Student: Which surface of the target does this nanobody cover? The target is a carrier domain-containing protein from Bacillus.

Target sequence: MLDTNNQFIEEKITQIVREVLETNDEINKQLELSELGMDSLASINLIVELEDAFDIVFNDNELLFENFSTIENIIKQIEKLQKNKINN

Starting nanobody: DVQLVESGGGLVQPGGSLRLSCAASESIVSRFAMAWYRQGPGEQRELVAVIWLKGSTMYADSVKGRFTISRDNAKNMVYLLMSNLRPEDTAVYYCNRSRNGPWGQGTQVTVSS

Backbone model:
Amino acid sequence: MLDTNNQFIEEKITQIVREVLETNDEINKQLELSELGMDSLASINLIVELEDAFDIVFNDNELLFENFSTIENIIKQIEKLQKNKINN
Amino acid sequence: DVQLVESGGGLVQPGGSLRLSCAASESIVSRFAMAWYRQGPGEQRELVAVIWLKGSTMYADSVKGRFTISRDNAKNMVYLLMSNLRPEDTAVYYCNRSRNGPWGQGTQVTVSS
Repeated sequence: MLDTNNQFIEEKITQIVREVLETNDEINKQLELSELGMDSLASINLIVELEDAFDIVFNDNELLFENFSTIENIIKQIEKLQKNKINN
Repeated sequence: DVQLVESGGGLVQPGGSLRLSCAASESIVSRFAMAWYRQGPGEQRELVAVIWLKGSTMYADSVKGRFTISRDNAKNMVYLLMSNLRPEDTAVYYCNRSRNGPWGQGTQVTVSS
């Protein structure tokens, strides 16, 4: 049985990444997004859109491009912050 | 509903300066990252600057070193100080927390000799 919450989070992140990259292609969650043209401006857009979509706030120490370099890394960041939000 | 009111645009010569203001109707400035976007004639709206909740800022390369984003949480205001303006900076400028709206009317900046 798949984890429905994790699958929902991954699908939502993937859609945002597709919008930022202006593509409808399937994206391997371990692929470095820079290889698909994710530059620094696109990364800034991505981070802003993730905060809005998930109603979260990144701290300054979390604003490292490496944390958003793959869909898998983005999932980890979102799950970390959602866990903290719930426990509060 | 949040309402966003941009102001401070105008007609300026190349090399000139303007300060844009964004007033939000609700206390969103103290709770979220805030950004300025712009949309030139026939172009898509593009991100210009972001100020993060804890104070970090990031800028599009085309404006880095010329524009400064700031905010006043107590007044629920965001600002964009634009200097050394160029014709390619001509656009309607908008503030928002994201690209997904709602949008204000924006404020027109026109840089022309």

Tutor: A largely helical face. Numbering sequentially along each chain, the target offers a hydrophobic patch, including Ile44, Ile47, Val48, Leu63 and Phe65, bordered by acidic residues such as Glu49, Asp52 and Asp60. The binder's CDR2 loop and framework Leu47 cover the patch, while CDR3 meets the acidic edge. All structures and outcomes here are computed predictions, not laboratory measurements.

Student: Our template, the best design so far, begins as that nanobody. Would Lys54Tyr, in CDR2, hurt its grip?

Tutor: Yes, predicted binding weakens. Lys54 only grazes the target's Asn59 and Asp60, yet the mutant has no reliable binding pose. A positive charge near that aspartate may help.

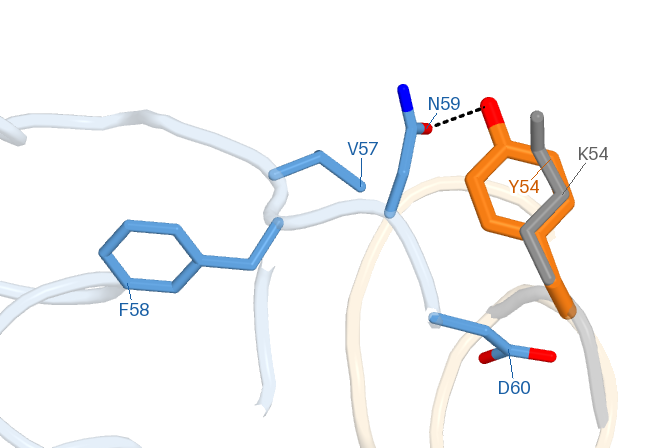
Lys54Tyr near target Val57, Phe58, Asn59 and Asp60, with the old side chain gray, the new one orange and target residues blue. Throughout, dashed lines are the polar contacts of just the one model drawn; the discussion ignores those that don't recur across predictions.

Student: Is the neighboring Gly55Arg mutant a better binder than the template?

Tutor: No, it is predicted to be far poorer. Gly55 has no stable target contact, so contacts cannot explain why the pose becomes uncertain. Perhaps the loop needs glycine's backbone freedom.

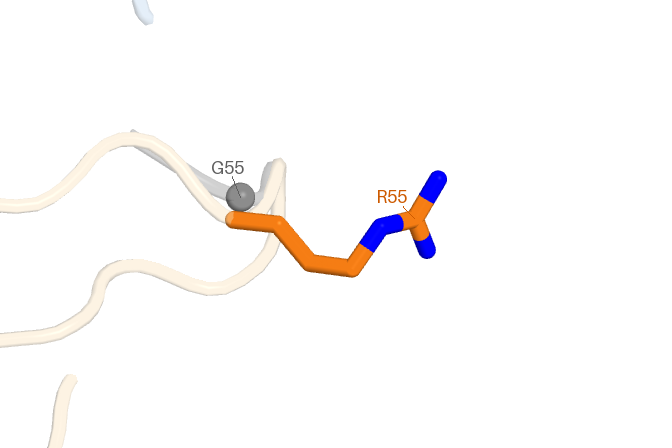
Gly55Arg laid onto the template's pose, with no target residue close enough to draw.

Student: Does Arg99His, in CDR3, push affinity up or down?

Tutor: Sharply down, by prediction. Arg99 rests against the target's Glu49 and hydrogen-bonds to it through the backbone. Histidine leaves no dependable pose, plausibly because a shorter, mostly neutral side chain suits this acidic edge less well.

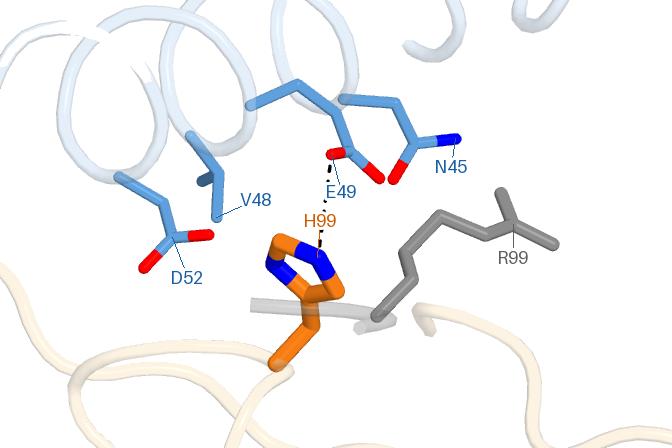
Arg99His beside target Asn45, Val48, Glu49 and Asp52.

Student: Does Lys54Arg strengthen the binder's hold?

Tutor: No, predicted binding stays about level, so the template keeps lysine. Arginine brushes the target's Asn59 and Asp60 just as lysine does, consistent with either long, positive side chain serving here.

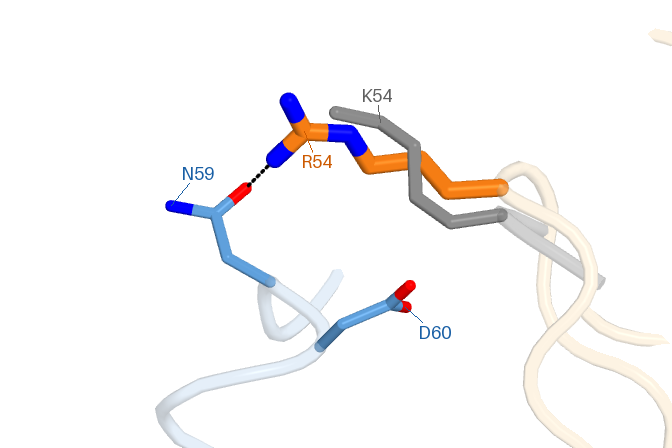
Lys54Arg beside target Asn59 and Asp60.

Student: Would Trp52Leu, Lys54Ser and Asn100Trp together leave binding unaffected?

Tutor: No, it is expected to drop. In the template, Trp52 lies against the target's Ile47, Glu51 and Leu63, Lys54 sits near Asp60, and Asn100 hydrogen-bonds to Glu49 and Asp52. The mutant has no clear pose, and the blame cannot be assigned to any one change.

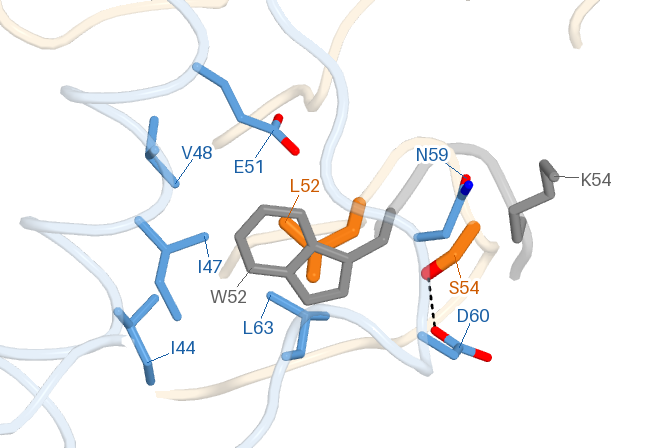
Trp52Leu and Lys54Ser with target Ile47, Glu51, Asn59, Asp60 and Leu63.

Student: Is it true that Lys54Thr binds more poorly than the template?

Tutor: Yes, according to the prediction. Lysine's light touch on the target's Asn59 and Asp60 gives way to an unsettled pose. Like tyrosine, threonine is neutral, which again suggests that the charge matters.

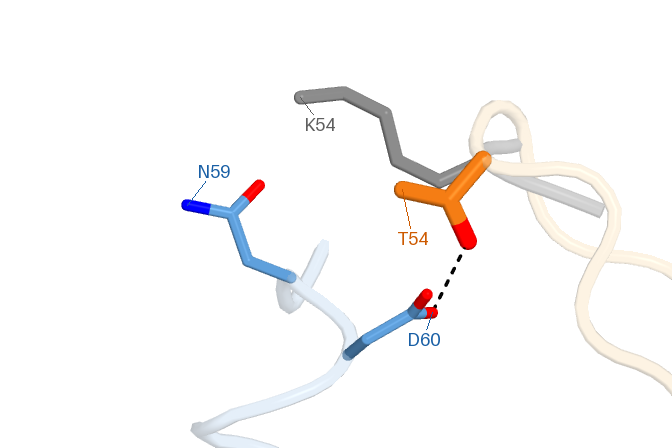
Lys54Thr beside target Asn59 and Asp60.

Student: Would combining Val29Leu in CDR1 with Trp52Phe and Lys54Gly hurt the grip?

Tutor: No, predicted binding improves, and this mutant becomes the template. Phe52 keeps tryptophan's contacts with the target's Ile47, Glu51 and Leu63, Gly54 only grazes Asp60, and residue 29 has no lasting contact in either form. Binder Val50 even loses target Ile44, and binder Asn100 its hydrogen bond to Asp52. The contacts don't explain the gain, and no single change can take the credit.

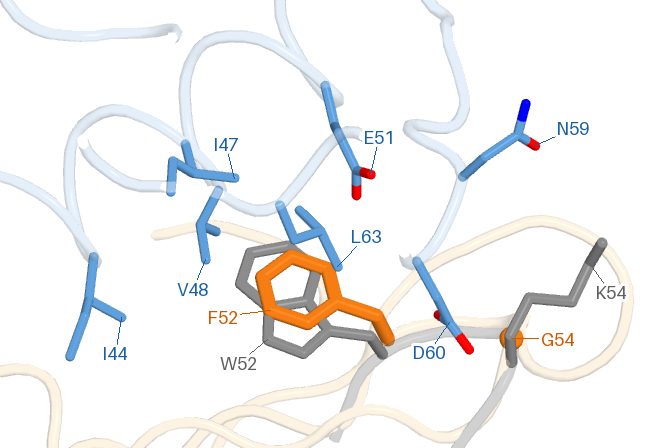
Trp52Phe and Lys54Gly with target Ile47, Glu51, Asn59, Asp60 and Leu63.

Student: Does Gly54Lys, restoring the original residue, make a better binder than this template?

Tutor: Yes, it is predicted to be better, and it carries forward. Where glycine merely skims the target's Asp60, lysine now leans on Val57 and hydrogen-bonds to Asn59. So the earlier gain probably comes from Leu29, Phe52 or both, despite the glycine.

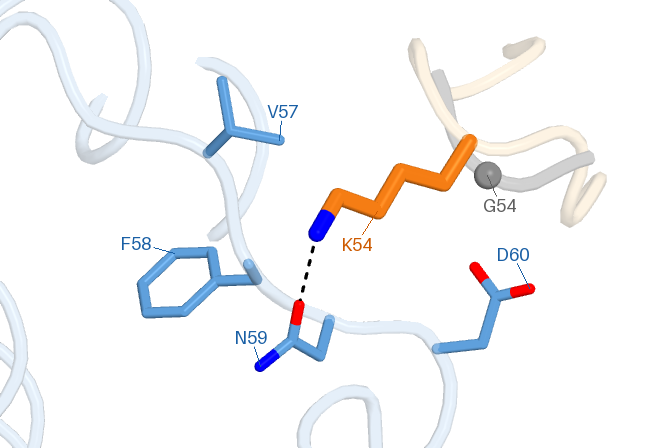
Gly54Lys with target Val57, Phe58, Asn59 and Asp60.

Student: Which way does Met58Asp, in CDR2, move affinity?

Tutor: Far down, in the prediction. Met58 nestles among the target's Ile44, Ile47, Leu63 and Phe65, and with aspartate no convincing pose emerges. Burying a short, charged group in that greasy patch is probably costly.

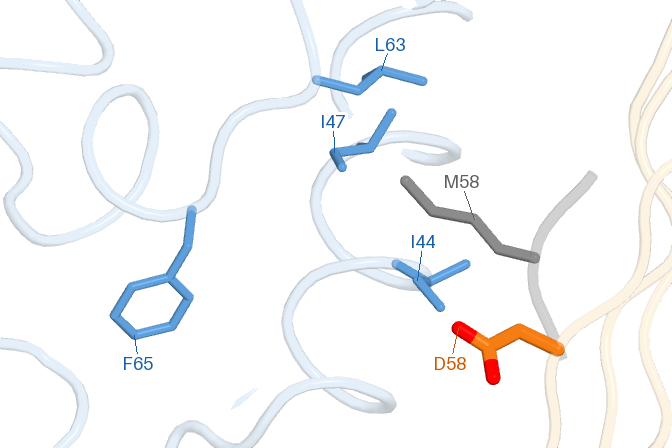
Met58Asp among target Ile44, Ile47, Leu63 and Phe65.

Student: Does Phe32Asp, in CDR1, tighten the hold?

Tutor: No, computed binding gets much weaker. Phe32 just brushes the target's Asp52, while aspartate makes no lasting contact and the pose shifts. Binder Ser56 gains a hydrogen bond to the backbone of target Phe58, but binder Leu47 loses Leu41 and Asn45, and binder Val50 loses Val48. Charge repulsion or lost support for the loop could be responsible.

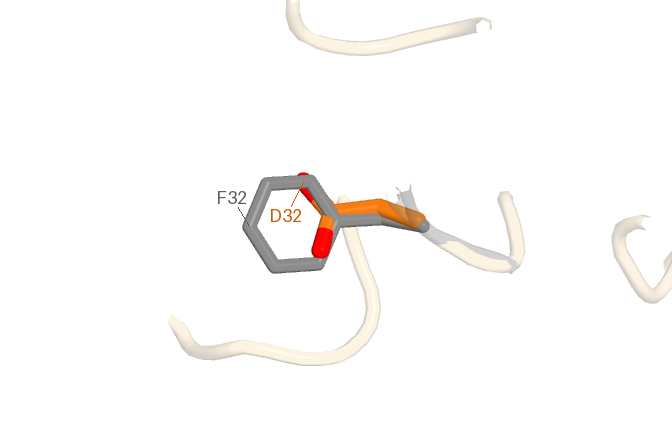
Phe32Asp with the template laid onto the mutant's pose, and no target residue close enough to draw.

Student: Would Ala33Tyr, next door, leave binding as it is?

Tutor: No, predicted binding falls steeply. Ala33 lightly touches the target's Glu51, and tyrosine yields no trustworthy pose. There may be no room for a large ring.

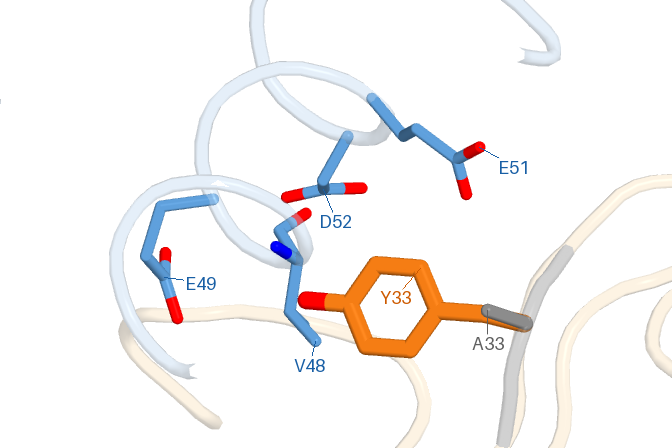
Ala33Tyr laid onto the template's pose, near target Val48, Glu49, Glu51 and Asp52.

Student: Does a mutant with Met58Glu, Tyr59Trp and Arg97Gln bind more poorly than the template?

Tutor: Yes, far more poorly by prediction, with no settled pose. The changes replace Met58 in the hydrophobic patch, Tyr59 at the fringe of target Ile44, and Arg97, which forms a salt bridge with target Asp52. An acid at 58 echoes Met58Asp, but the effects cannot be separated.

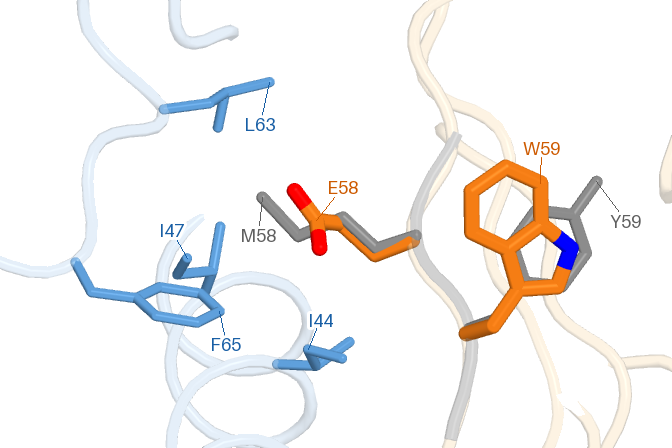
Met58Glu and Tyr59Trp laid onto the template's pose, with target Ile44, Ile47, Leu63 and Phe65.

Student: Would Arg31Gln, Phe52Met and Ser56Pro together harm the grip?

Tutor: Yes, predicted binding weakens greatly and the pose becomes uncertain. In the template, Arg31 forms a salt bridge with the target's Asp55, Phe52 covers Ile47, Val48, Glu51 and Leu63, and Ser56 hydrogen-bonds to Asp60. Losing the charge, the ring or the hydroxyl could each contribute.

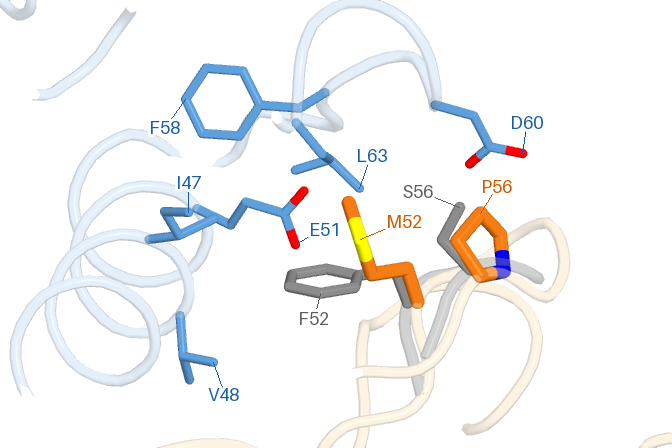
Phe52Met and Ser56Pro laid onto the template's pose, with target Ile47, Val48, Glu51, Asp60 and Leu63.

Student: Is Leu53Val, in CDR2, a better binder than the template?

Tutor: Yes, it is predicted to be, and Val53 joins the template. Both side chains rest on the target's Val57, so the contacts offer no explanation. The smaller, branched valine may fit more snugly or steady the loop.

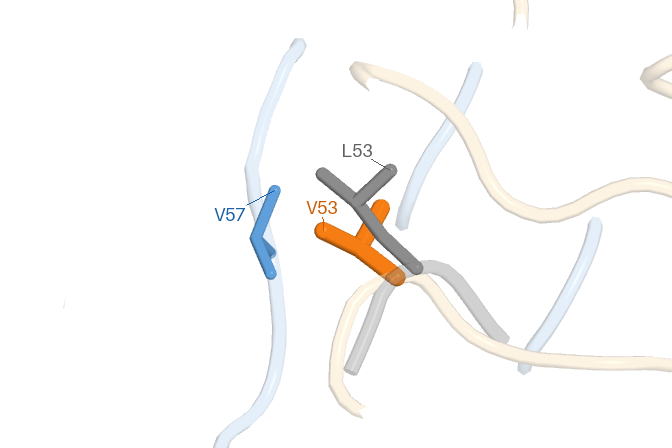
Leu53Val against target Val57.

Student: Does going back with Phe52Trp raise or lower affinity?

Tutor: It lowers predicted affinity a great deal. Tryptophan touches the same target residues, Ile47, Val48, Glu51 and Leu63, but binder Met58 loses Ile47 and Leu63. The larger ring seems to crowd its neighbor. This lone change also supports a role for Phe52 in the earlier gain.

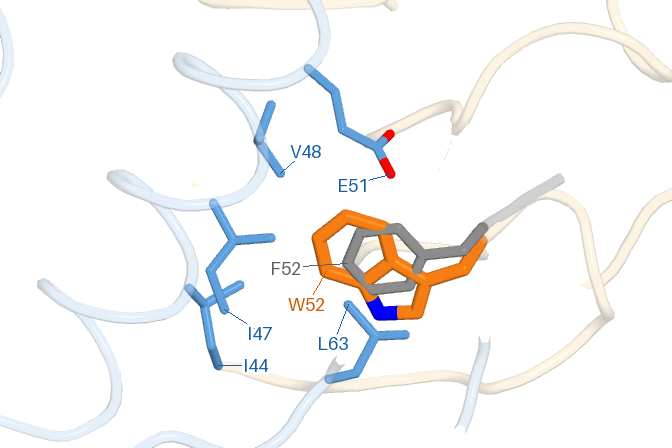
Phe52Trp with target Ile44, Ile47, Val48, Glu51 and Leu63.

Student: Does Phe32Glu strengthen the hold?

Tutor: No, binding is expected to be far weaker. In this template Phe32 grazes the target's Asp55, and glutamate gives no reliable pose. As with aspartate, an acid facing acids is a plausible cause, though losing the ring could matter too.

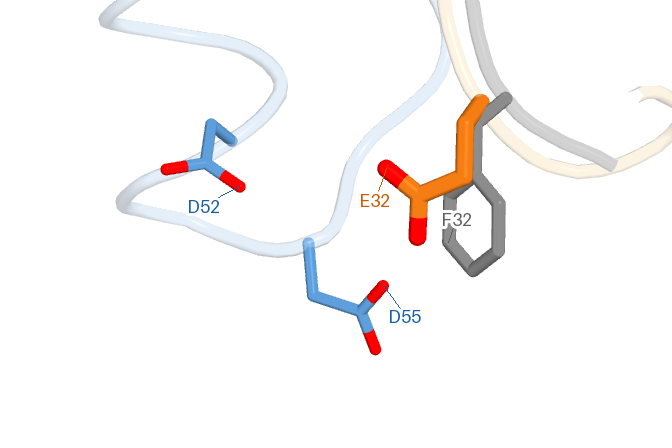
Phe32Glu near target Asp52 and Asp55.

Student: Would Phe52Arg leave binding unchanged?

Tutor: No, predicted binding drops. Arginine trades the ring's packing for salt bridges with the target's Glu51 and Asp60 and a hydrogen bond to the backbone of Phe58. Meanwhile binder Met58 loses target Leu63 and Phe65, and binder Asn100 loses its bond to Glu49. The new polar contacts apparently cannot repay those losses.

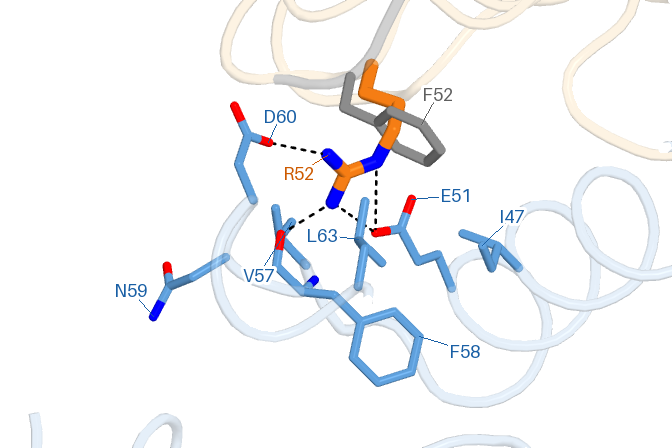
Phe52Arg with target Ile47, Glu51, Phe58, Asp60 and Leu63.

Student: Is Met58Ser a poorer binder than the template?

Tutor: Yes, far poorer in the prediction. Serine reaches only the target's Ile44, giving up Ile47, Leu63 and Phe65. Binder Val50 gains Ile44, but binder Phe52 loses Glu51. Since serine is uncharged, the trouble at 58 seems to go beyond charge: the patch needs filling.

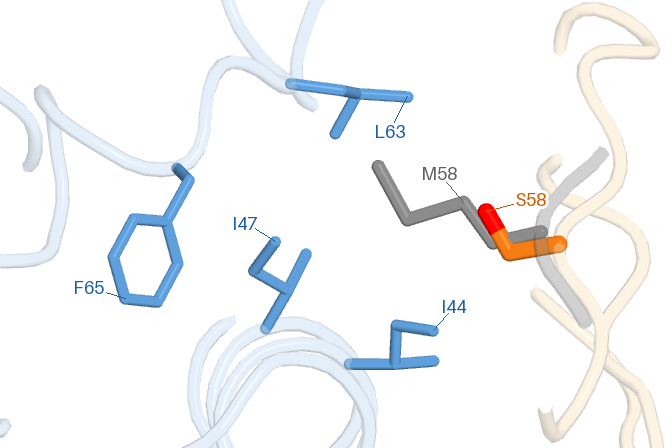
Met58Ser with target Ile44, Ile47, Leu63 and Phe65.

Student: Which design comes out best overall?

Tutor: The template carrying Val29Leu, Trp52Phe and Leu53Val. It is predicted to bind far better than the starting nanobody, though confidence in its interface is only moderate.

Final sequence: DVQLVESGGGLVQPGGSLRLSCAASESILSRFAMAWYRQGPGEQRELVAVIFVKGSTMYADSVKGRFTISRDNAKNMVYLLMSNLRPEDTAVYYCNRSRNGPWGQGTQVTVSS

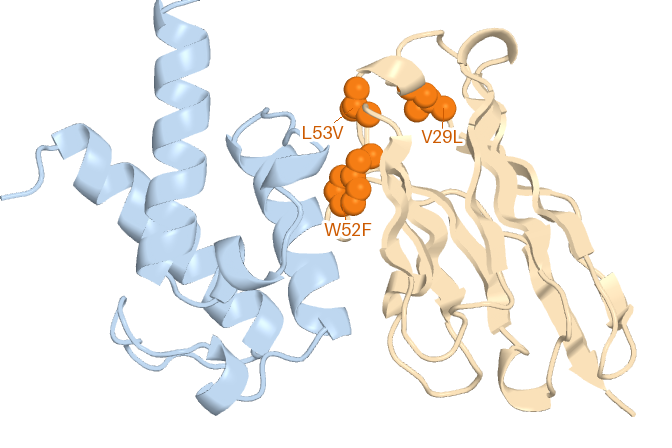
The whole final complex, with the target pale blue, the binder pale orange and side chains that differ from the start as orange spheres.

Student: So what does this target want from a binder?

Tutor: The predictions favor a closely fitted hydrophobic center. Binder Met58 supplies a long, nonpolar side chain for the target's Ile44, Ile47, Leu63 and Phe65, and Phe52 a modest ring beside it. Val53 does better than leucine against target Val57. Binder Leu47 and Val50 extend the packing, though neither is varied here.

Around that center, they favor positive and polar groups. Binder Lys54 reaches the target's Asn59, Arg97 pairs with Asp52, and Arg99 lies on Glu49 and Val20. Binder Ser56, Ser98 and Asn100 hydrogen-bond to Asp60, Asp52 and Glu49 respectively, but their individual worth is untested.

On the binder, the predictions argue against acids at 32, short polar or acidic residues at 58, tryptophan or arginine at 52, neutral replacements for Lys54, histidine at 99, and bulky side chains in place of Ala33 or Gly55.